User: A glutamine on a helix, with valines close by, marks this site on DinB, a damage-inducible protein from Cyanobacteriota. How does the nanobody engage it?

Target sequence: MITPIFLETMALYNKWQNENLFAICDELDDYQLHLSRGMFFDSILKTLNHIISVDEAIHSFIHTKNPPKLDLTFVPYPSYGELKSARSEFDENLVVESQVYLQNWLDEVFEFWSAKLNRNRKVPRSFYYVQMFNHQTHHRSQITTELHKMGIDYGNTDLPYNPYYEF

Starting nanobody: QVQLVESGGGLVQAGGSLRLSCAASGFTFDIYLSRWYRQAPGKEREWVAAIRNDGDRTYYADSVKGRFTISRDNAKNTVYLQMNSLKPEDTAVYYCNVRESNSDGGYRDYWGQGTQVTVSA

A model of the two together, with the target as the first chain:
């Protein structure tokens, strides 16, 4: 069972990690943000955009049950300033959601047809929240690998050191 | 002893308004998060609105956005829910919930007993 407390913990961790990462990106110029680095999504900026594009799509699905139309080449926020604002707003809204919804809302089962598996799948809403966290962590690690190669200290990523825990 | 007392419920015609109050007492720390929930007969309890103490940011469920307003009065330790343009589907028992922050990094949630709102067609 994925609990509201677990979601709150991970939403706060996600917020903390994104704040650290964007604080570093604030010191990078446009050349460094756009530079082709051989990353899966090419550049730091494109990778950051991929993360939030998927976040927005999953979040829309969670709330509307309408399947998203994802274009993995889509760059919703080509301006770094707009990207930073959107990231911060999304993270804060996700923290609030983790603080207001009850277990029954999280446990609601979504049923959808999986063409890949050729069958219906039944997955609770909470799994889509956890997918957002896992997906973000996966792609943040691609960016921190590049930062390490650049000689930049990207800070602490260990969950127990999150300063936002108020339990 | 921590207590939450909801009031302001009642019977109202569709299109009408009600204002719910949740008076809080007995807390030793600041109220960090205040929330309203509702439960219609035979249904599960659902979230309605929230207000955070850190800048009075407000949040609403889609079903009530634009019709309901949450607010607080810190001097009275009271949270309000202004309900306008009421619909029969808003009929429910409304529950106040507050989260008290504490200095050891934990939290405590407290529930009121609820107040009935009935919206007639």
């Amino acid at each position: 069972m994925i609990t509201p407390i677990f979601l709150e913990t991970m939403a706060l961790y996600n917020k903390w990690q994104n704040e650290n990462l964007f604080a570093i990106c604030d010191e990078l110029d446009d050349y460094q943000l756009h530079l082709s680095r051989g990353m899966f999504f090419d550049s730091i900026l494109k990778t950051l955009n991929h993360i939030i594009s998927v976040d927005e799509a999953i979040h829309s699905f969670i709330h509307t049950k309408n399947p998203p139309k994802l274009d993995l080449t889509f760059v919703p926020y080509p301006s770094y300033g707009e990207l930073k604002s959107a990231r911060s707003e999304f993270d804060e809204n996700l923290v609030v959601e983790s603080q207001v919804y009850l277990q029954n809302w999280l446990d609601e089962v979504f049923e959808f047809w999986s063409a890949k598996l050729n069958r219906n799948r039944k997955v609770p809403r909470s799994f889509y929240y956890v997918q957002m966290f896992n997906h973000q962590t996966h792609h943040r690690s691609q960016i921190t690998t590049e930062l390490h190669k650049m000689g930049i200290d990207y800070g602490n990523t260990d969950l127990p050191y999150n300063p936002y825990y108020e339990f | 002893q921590v207590q939450l007392v909801e009031s302001g419920g009642g019977l109202v015609q569709a299109g009408g308004s009600l204002r719910l109050s949740c008076a809080a007492s007995g807390f030793t720390f600041d109220i960090y998060l205040s929330r309203w929930y509702r439960q219609a007969p035979g249904k599960e309890r659902e979230w309605v609105a929230a207000i955070r103490n850190d800048g009075d940011r407000t949040y609403y469920a889609d079903s009530v956005k634009g019709r309901f307003t949450i607010s607080r009065d810190n001097a009275k330790n009271t949270v309000y829910l202004q309900m306008n343009s009421l619909k029969p589907e808003d009929t429910a028992v409304y529950y106040c919930n507050v989260r008290e922050s504490n200095s050891d990094g934990g939290y405590r949630d407290y529930w009121g007993q609820g107040t009935q709102v009935t919206v007639s067609a």

Expert: All structures and binding effects here are computed predictions, with no experimental measurement behind them. Numbering runs sequentially along each chain, without an antibody scheme.

That glutamine is the target's Gln99. The binder's Leu33 rests against it, and Arg35 hydrogen-bonds to its backbone. Binder framework residues cover the target's Val100, Tyr101, Leu102 and Asn104, while CDR2 reaches Glu92 and Val96, and CDR3 reaches Glu8 and Phe167. Each mutant is compared with the template, the best design so far.

User: What does R52L do in CDR2?

Expert: The mutant is predicted to bind about as well as the template, which stays unchanged. The binder's Arg52 forms a salt bridge with the target's Glu92, whereas leucine only grazes Val96. That charge pair therefore seems dispensable.

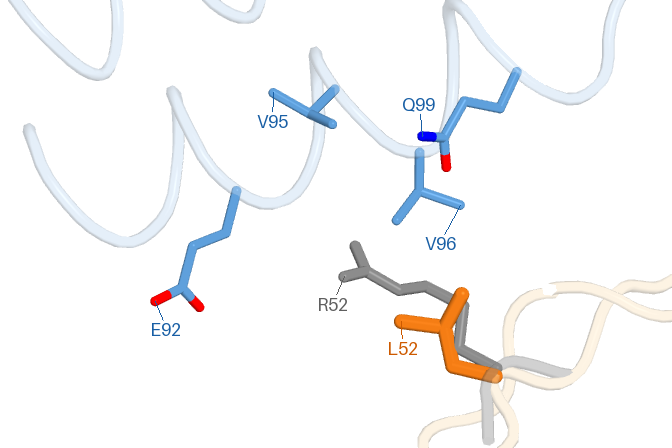
R52L near the target's Glu92, Val95, Val96 and Gln99, with the old side chain gray, the new one orange and target residues blue. Throughout, dashed lines are the polar contacts of just the one model drawn; the text counts only contacts that most of the models share.

User: And T28K together with N102S?

Expert: This mutant is much less likely to bind, by the model, and is dropped. Neither the binder's Thr28 in CDR1 nor its Asn102 in CDR3 holds a steady contact with the target, yet the mutant cannot be placed reliably. The contacts do not explain this.

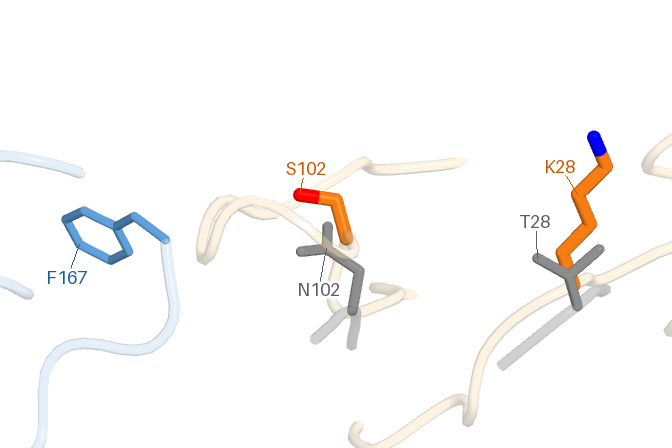
N102S and T28K laid onto the template's pose, with the target's Phe167.

User: How does Y32D fare in CDR1?

Expert: It is predicted to bind better and becomes the template. The binder's Tyr32 only brushes the target's Gln99, and aspartate makes no lasting contact. Meanwhile the binder's Arg52 trades its salt bridge with Glu92 for a hydrogen bond to Gln99. The benefit may be indirect, with the smaller residue letting its neighbors settle differently around the glutamine.

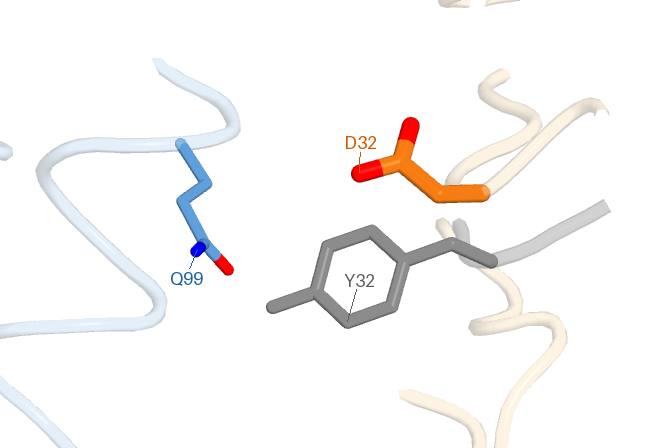
Y32D beside the target's Gln99.

User: What about Y59F with R99N?

Expert: Predicted binding is far worse, so neither substitution is kept. In the template, the binder's Tyr59 in CDR2 lies against the target's Val96, and its Arg99 in CDR3 pairs with Glu8. The mutant has no dependable pose. It gives up both a hydroxyl and a positive charge, and either loss could be responsible.

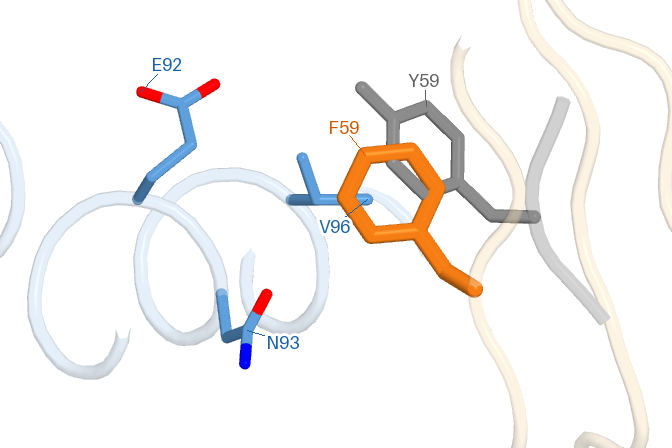
Y59F with the target's Glu92, Asn93 and Val96.

User: And Y59S alone?

Expert: By the model, it is much less likely to bind, and the template stands. Serine has a hydroxyl but lacks the ring that covers the target's Val96, and no trustworthy pose emerges. A small polar side chain probably cannot shield that nonpolar surface.

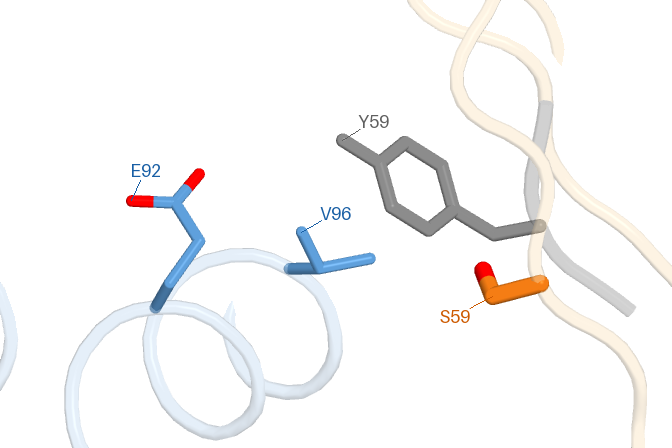
Y59S with the target's Glu92 and Val96.

User: What happens with G105A in CDR3?

Expert: The mutant is more likely to bind, by the model, and takes over as the template. The binder's Gly105 by now only skims the target's Glu166 and Phe167, and alanine has no steady partner. However, the binder's Arg99 gains packing against the target's Gln99. Alanine restricts the backbone more than glycine does, which may favor a loop shape that suits the site.

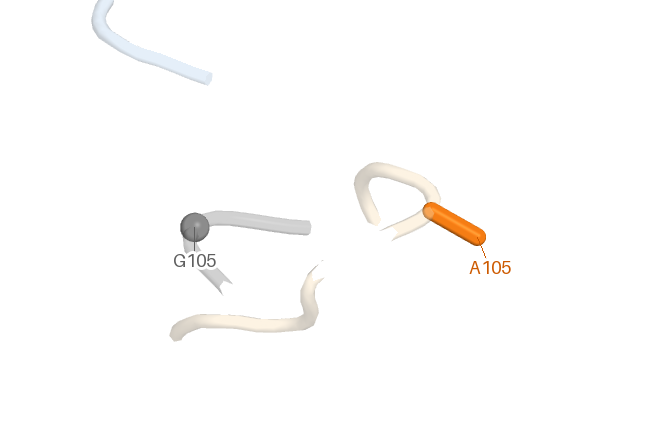
G105A with the old binder laid onto the new pose and no target residue close enough to draw.

User: Does D30S matter?

Expert: Predicted binding is essentially unchanged, so the template keeps Asp30. Neither aspartate nor serine at this CDR1 position contacts the target consistently, which fits the indifference to losing the charge.

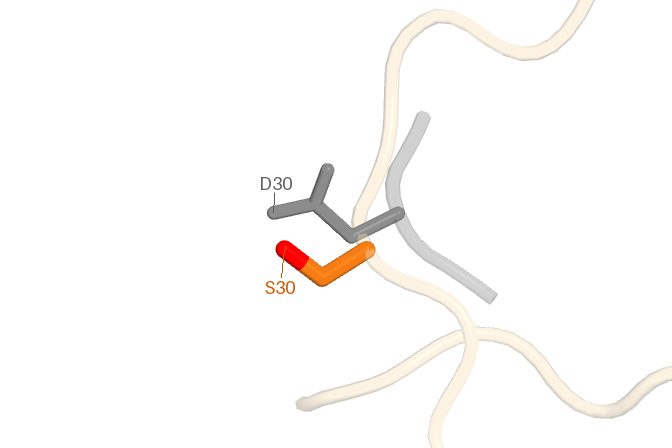
D30S, with no target residue close enough to draw.

User: What does L33Y do?

Expert: It is predicted to bind much worse and is set aside. Like the binder's Leu33 in CDR1, tyrosine presses against the target's Gln99, and it even adds a hydrogen bond to it. But the pose shifts, and the binder's Arg52 loses its own bond to Gln99. The ring may be too bulky here, gaining a local contact at the expense of the overall fit.

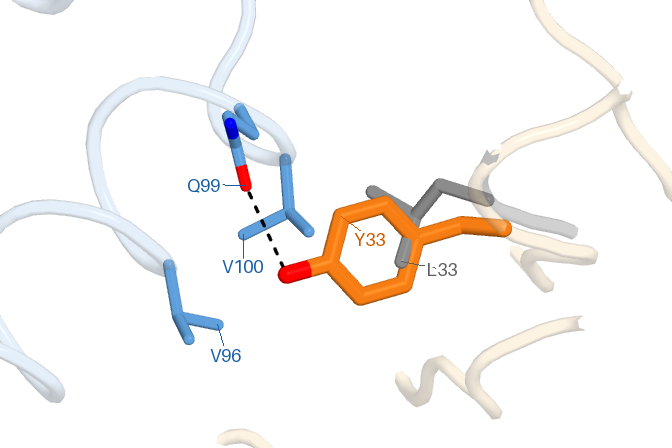
L33Y with the target's Val96, Gln99 and Val100.

User: How about Y59H?

Expert: This mutant is far less likely to bind, by the model, so the binder's Tyr59 stays. Histidine still sits against the target's Val96, so the contacts alone do not account for the drop. Its smaller, more polar ring may be a poorer partner for valine.

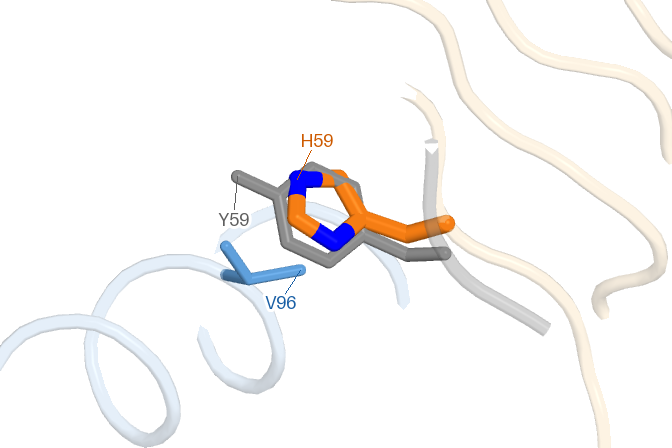
Y59H beside the target's Val96.

User: And A50N in CDR2?

Expert: It is predicted to bind far worse and is not carried forward. The binder's Ala50 lightly touches the target's Val100, and with asparagine the binder's placement becomes uncertain. A larger, polar amide probably fits badly in a small space beside a nonpolar side chain.

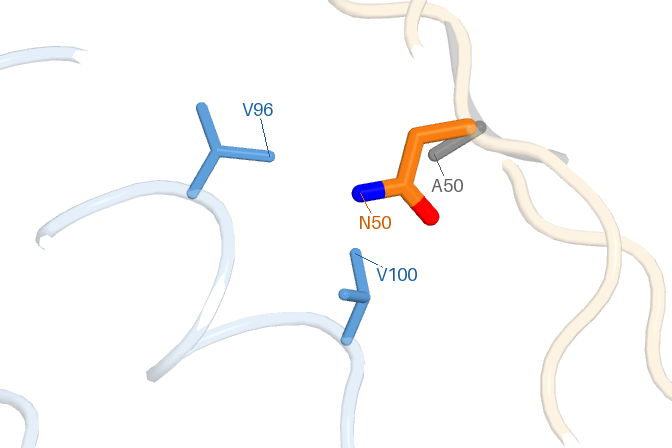
A50N laid onto the template's pose, with the target's Val96 and Val100.

User: What comes of L33D plus R99L?

Expert: Together they leave the nanobody much less likely to bind, by the model, and both are discarded. The binder's Leu33 and Arg99 each lean on the target's Gln99, and Arg99 also forms the salt bridge with Glu8. The mutant finds no reliable pose. Aspartate puts charge at a packing position and leucine cannot pair with glutamate, but their effects cannot be separated.

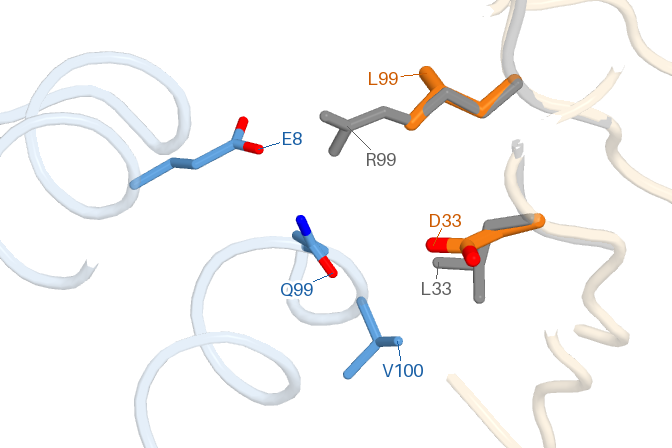
R99L and L33D laid onto the template's pose, with the target's Glu8, Gln99 and Val100.

User: What about R52G?

Expert: Predicted binding is much worse, and the template holds. Glycine cannot replace the hydrogen bond from the binder's Arg52 to the target's Gln99. The binder's Arg99 also loses its hold on Glu8 and Gln99. Since leucine is tolerated in the starting design, the trouble may be lost bulk or a looser CDR2 more than lost charge.

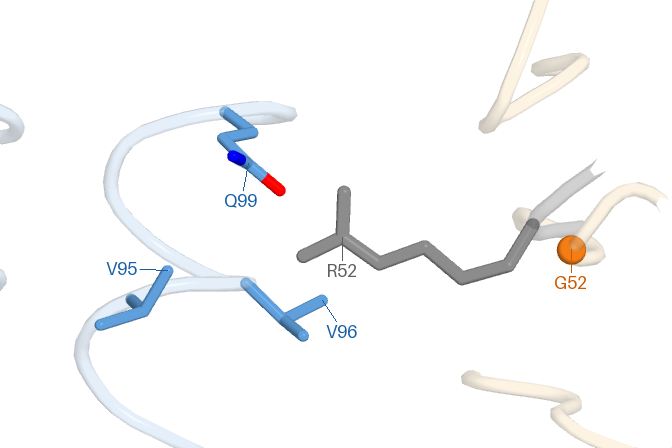
R52G with the target's Val95, Val96 and Gln99.

User: And D32Y with S101D?

Expert: The pair is predicted to bind worse, so it is not adopted. The binder's position 32 only grazes the target's Gln99 with either residue, and its position 101 in CDR3 has no steady contact as serine or aspartate. The bond from the binder's Arg52 to Gln99 disappears. That mirrors Y32D and points toward the restored tyrosine, though S101D may contribute.

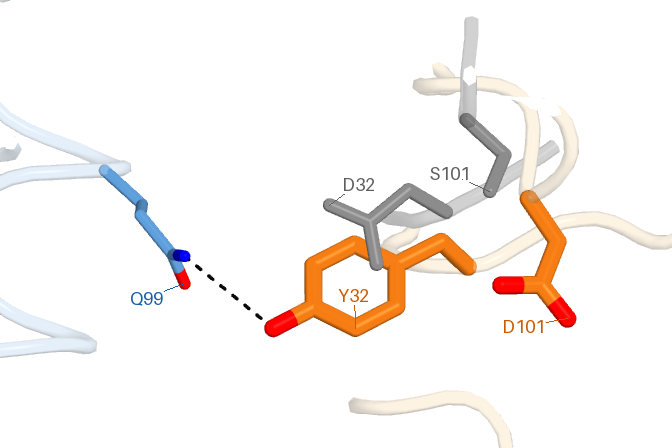
D32Y and S101D, with the target's Gln99.

User: What do R52Y and Y107K do together?

Expert: This mutant is predicted to bind better and becomes the template. The binder's Tyr52 hydrogen-bonds to the target's Gln99, as arginine does, and also lays its ring against Val96 and Gln99. In CDR3, the binder's Tyr107 rests on the target's Tyr165, whereas lysine only brushes Tyr165 and Glu8. The added packing at position 52 is a plausible source of the gain, but neither substitution appears alone.

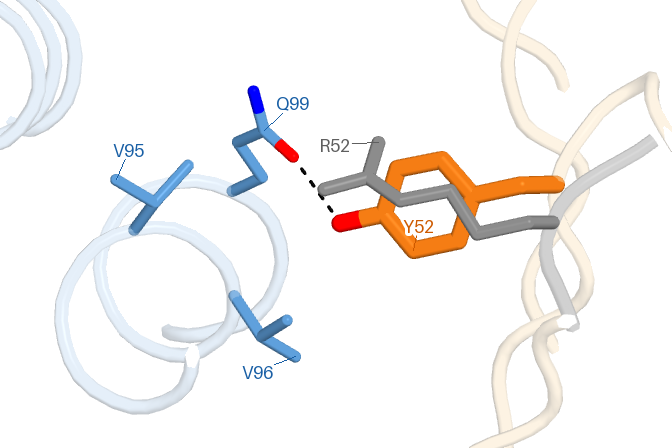
R52Y with the target's Val95, Val96 and Gln99.

User: How does G55N fare?

Expert: It is about as likely to bind as the template, by the model, and is not kept. This CDR2 position has no stable target contact as glycine or asparagine, and the loop appears to accept either.

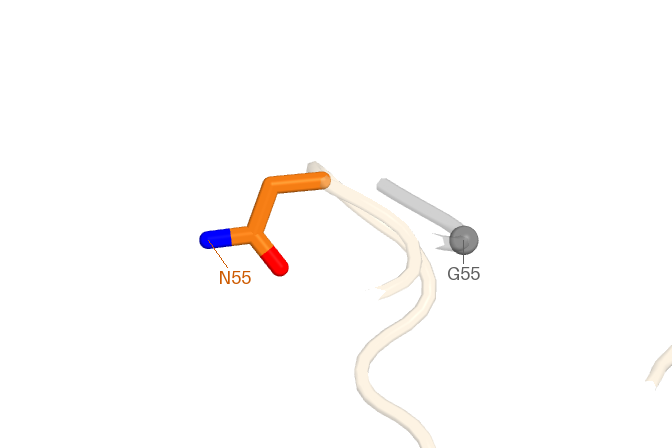
G55N with the old binder laid onto the new pose and no target residue close enough to draw.

User: Which design comes out best overall?

Expert: It carries Y32D, R52Y, G105A and Y107K. It is predicted to bind far better than the starting nanobody, and its interface is modelled with confidence.

Final nanobody: QVQLVESGGGLVQAGGSLRLSCAASGFTFDIDLSRWYRQAPGKEREWVAAIYNDGDRTYYADSVKGRFTISRDNAKNTVYLQMNSLKPEDTAVYYCNVRESNSDAGKRDYWGQGTQVTVSA

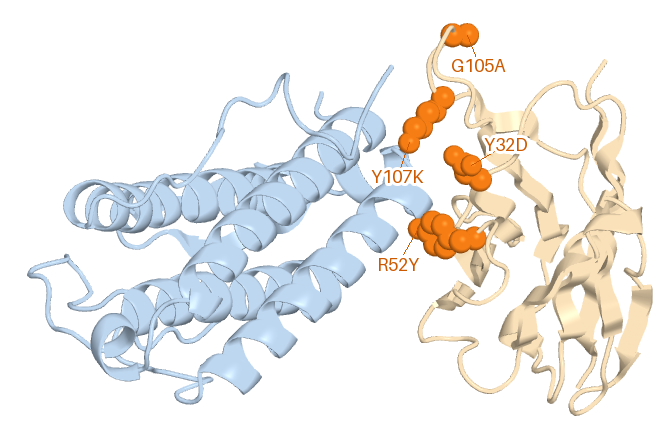
The whole final complex, with the target pale blue, the binder pale orange and side chains that differ from the start as orange spheres.

User: So what does this target want from a binder?

Expert: The predictions favor a close fit around the target's Val96, Gln99 and Val100. On the binder, that means a medium-sized nonpolar Leu33, a small Ala50, the ring of Tyr59, and a substantial side chain at 52, where tyrosine offers both packing and a hydrogen bond. The binder's Arg57 and Arg99 supply positive charge for the target's Glu92 and Glu8, though neither is changed on its own. Aspartate at binder position 32 and alanine at 105 appear to help indirectly.

The rest of the interface persists from the start and is never varied. The binder's Arg35 and Tyr37 hydrogen-bond to the target's backbone at Gln99 and Val100, respectively. Its Trp47 covers the target's Val100 and Tyr101, while its Tyr37, Arg45 and Trp111 surround Leu102, and its Glu44 and Arg45 bond to Asn104.

The predictions argue against tyrosine at binder position 33, asparagine at 50, glycine at 52, and serine or histidine at 59. They also counsel caution with loop residues that make no steady contact, since changing those can still unsettle the modelled complex.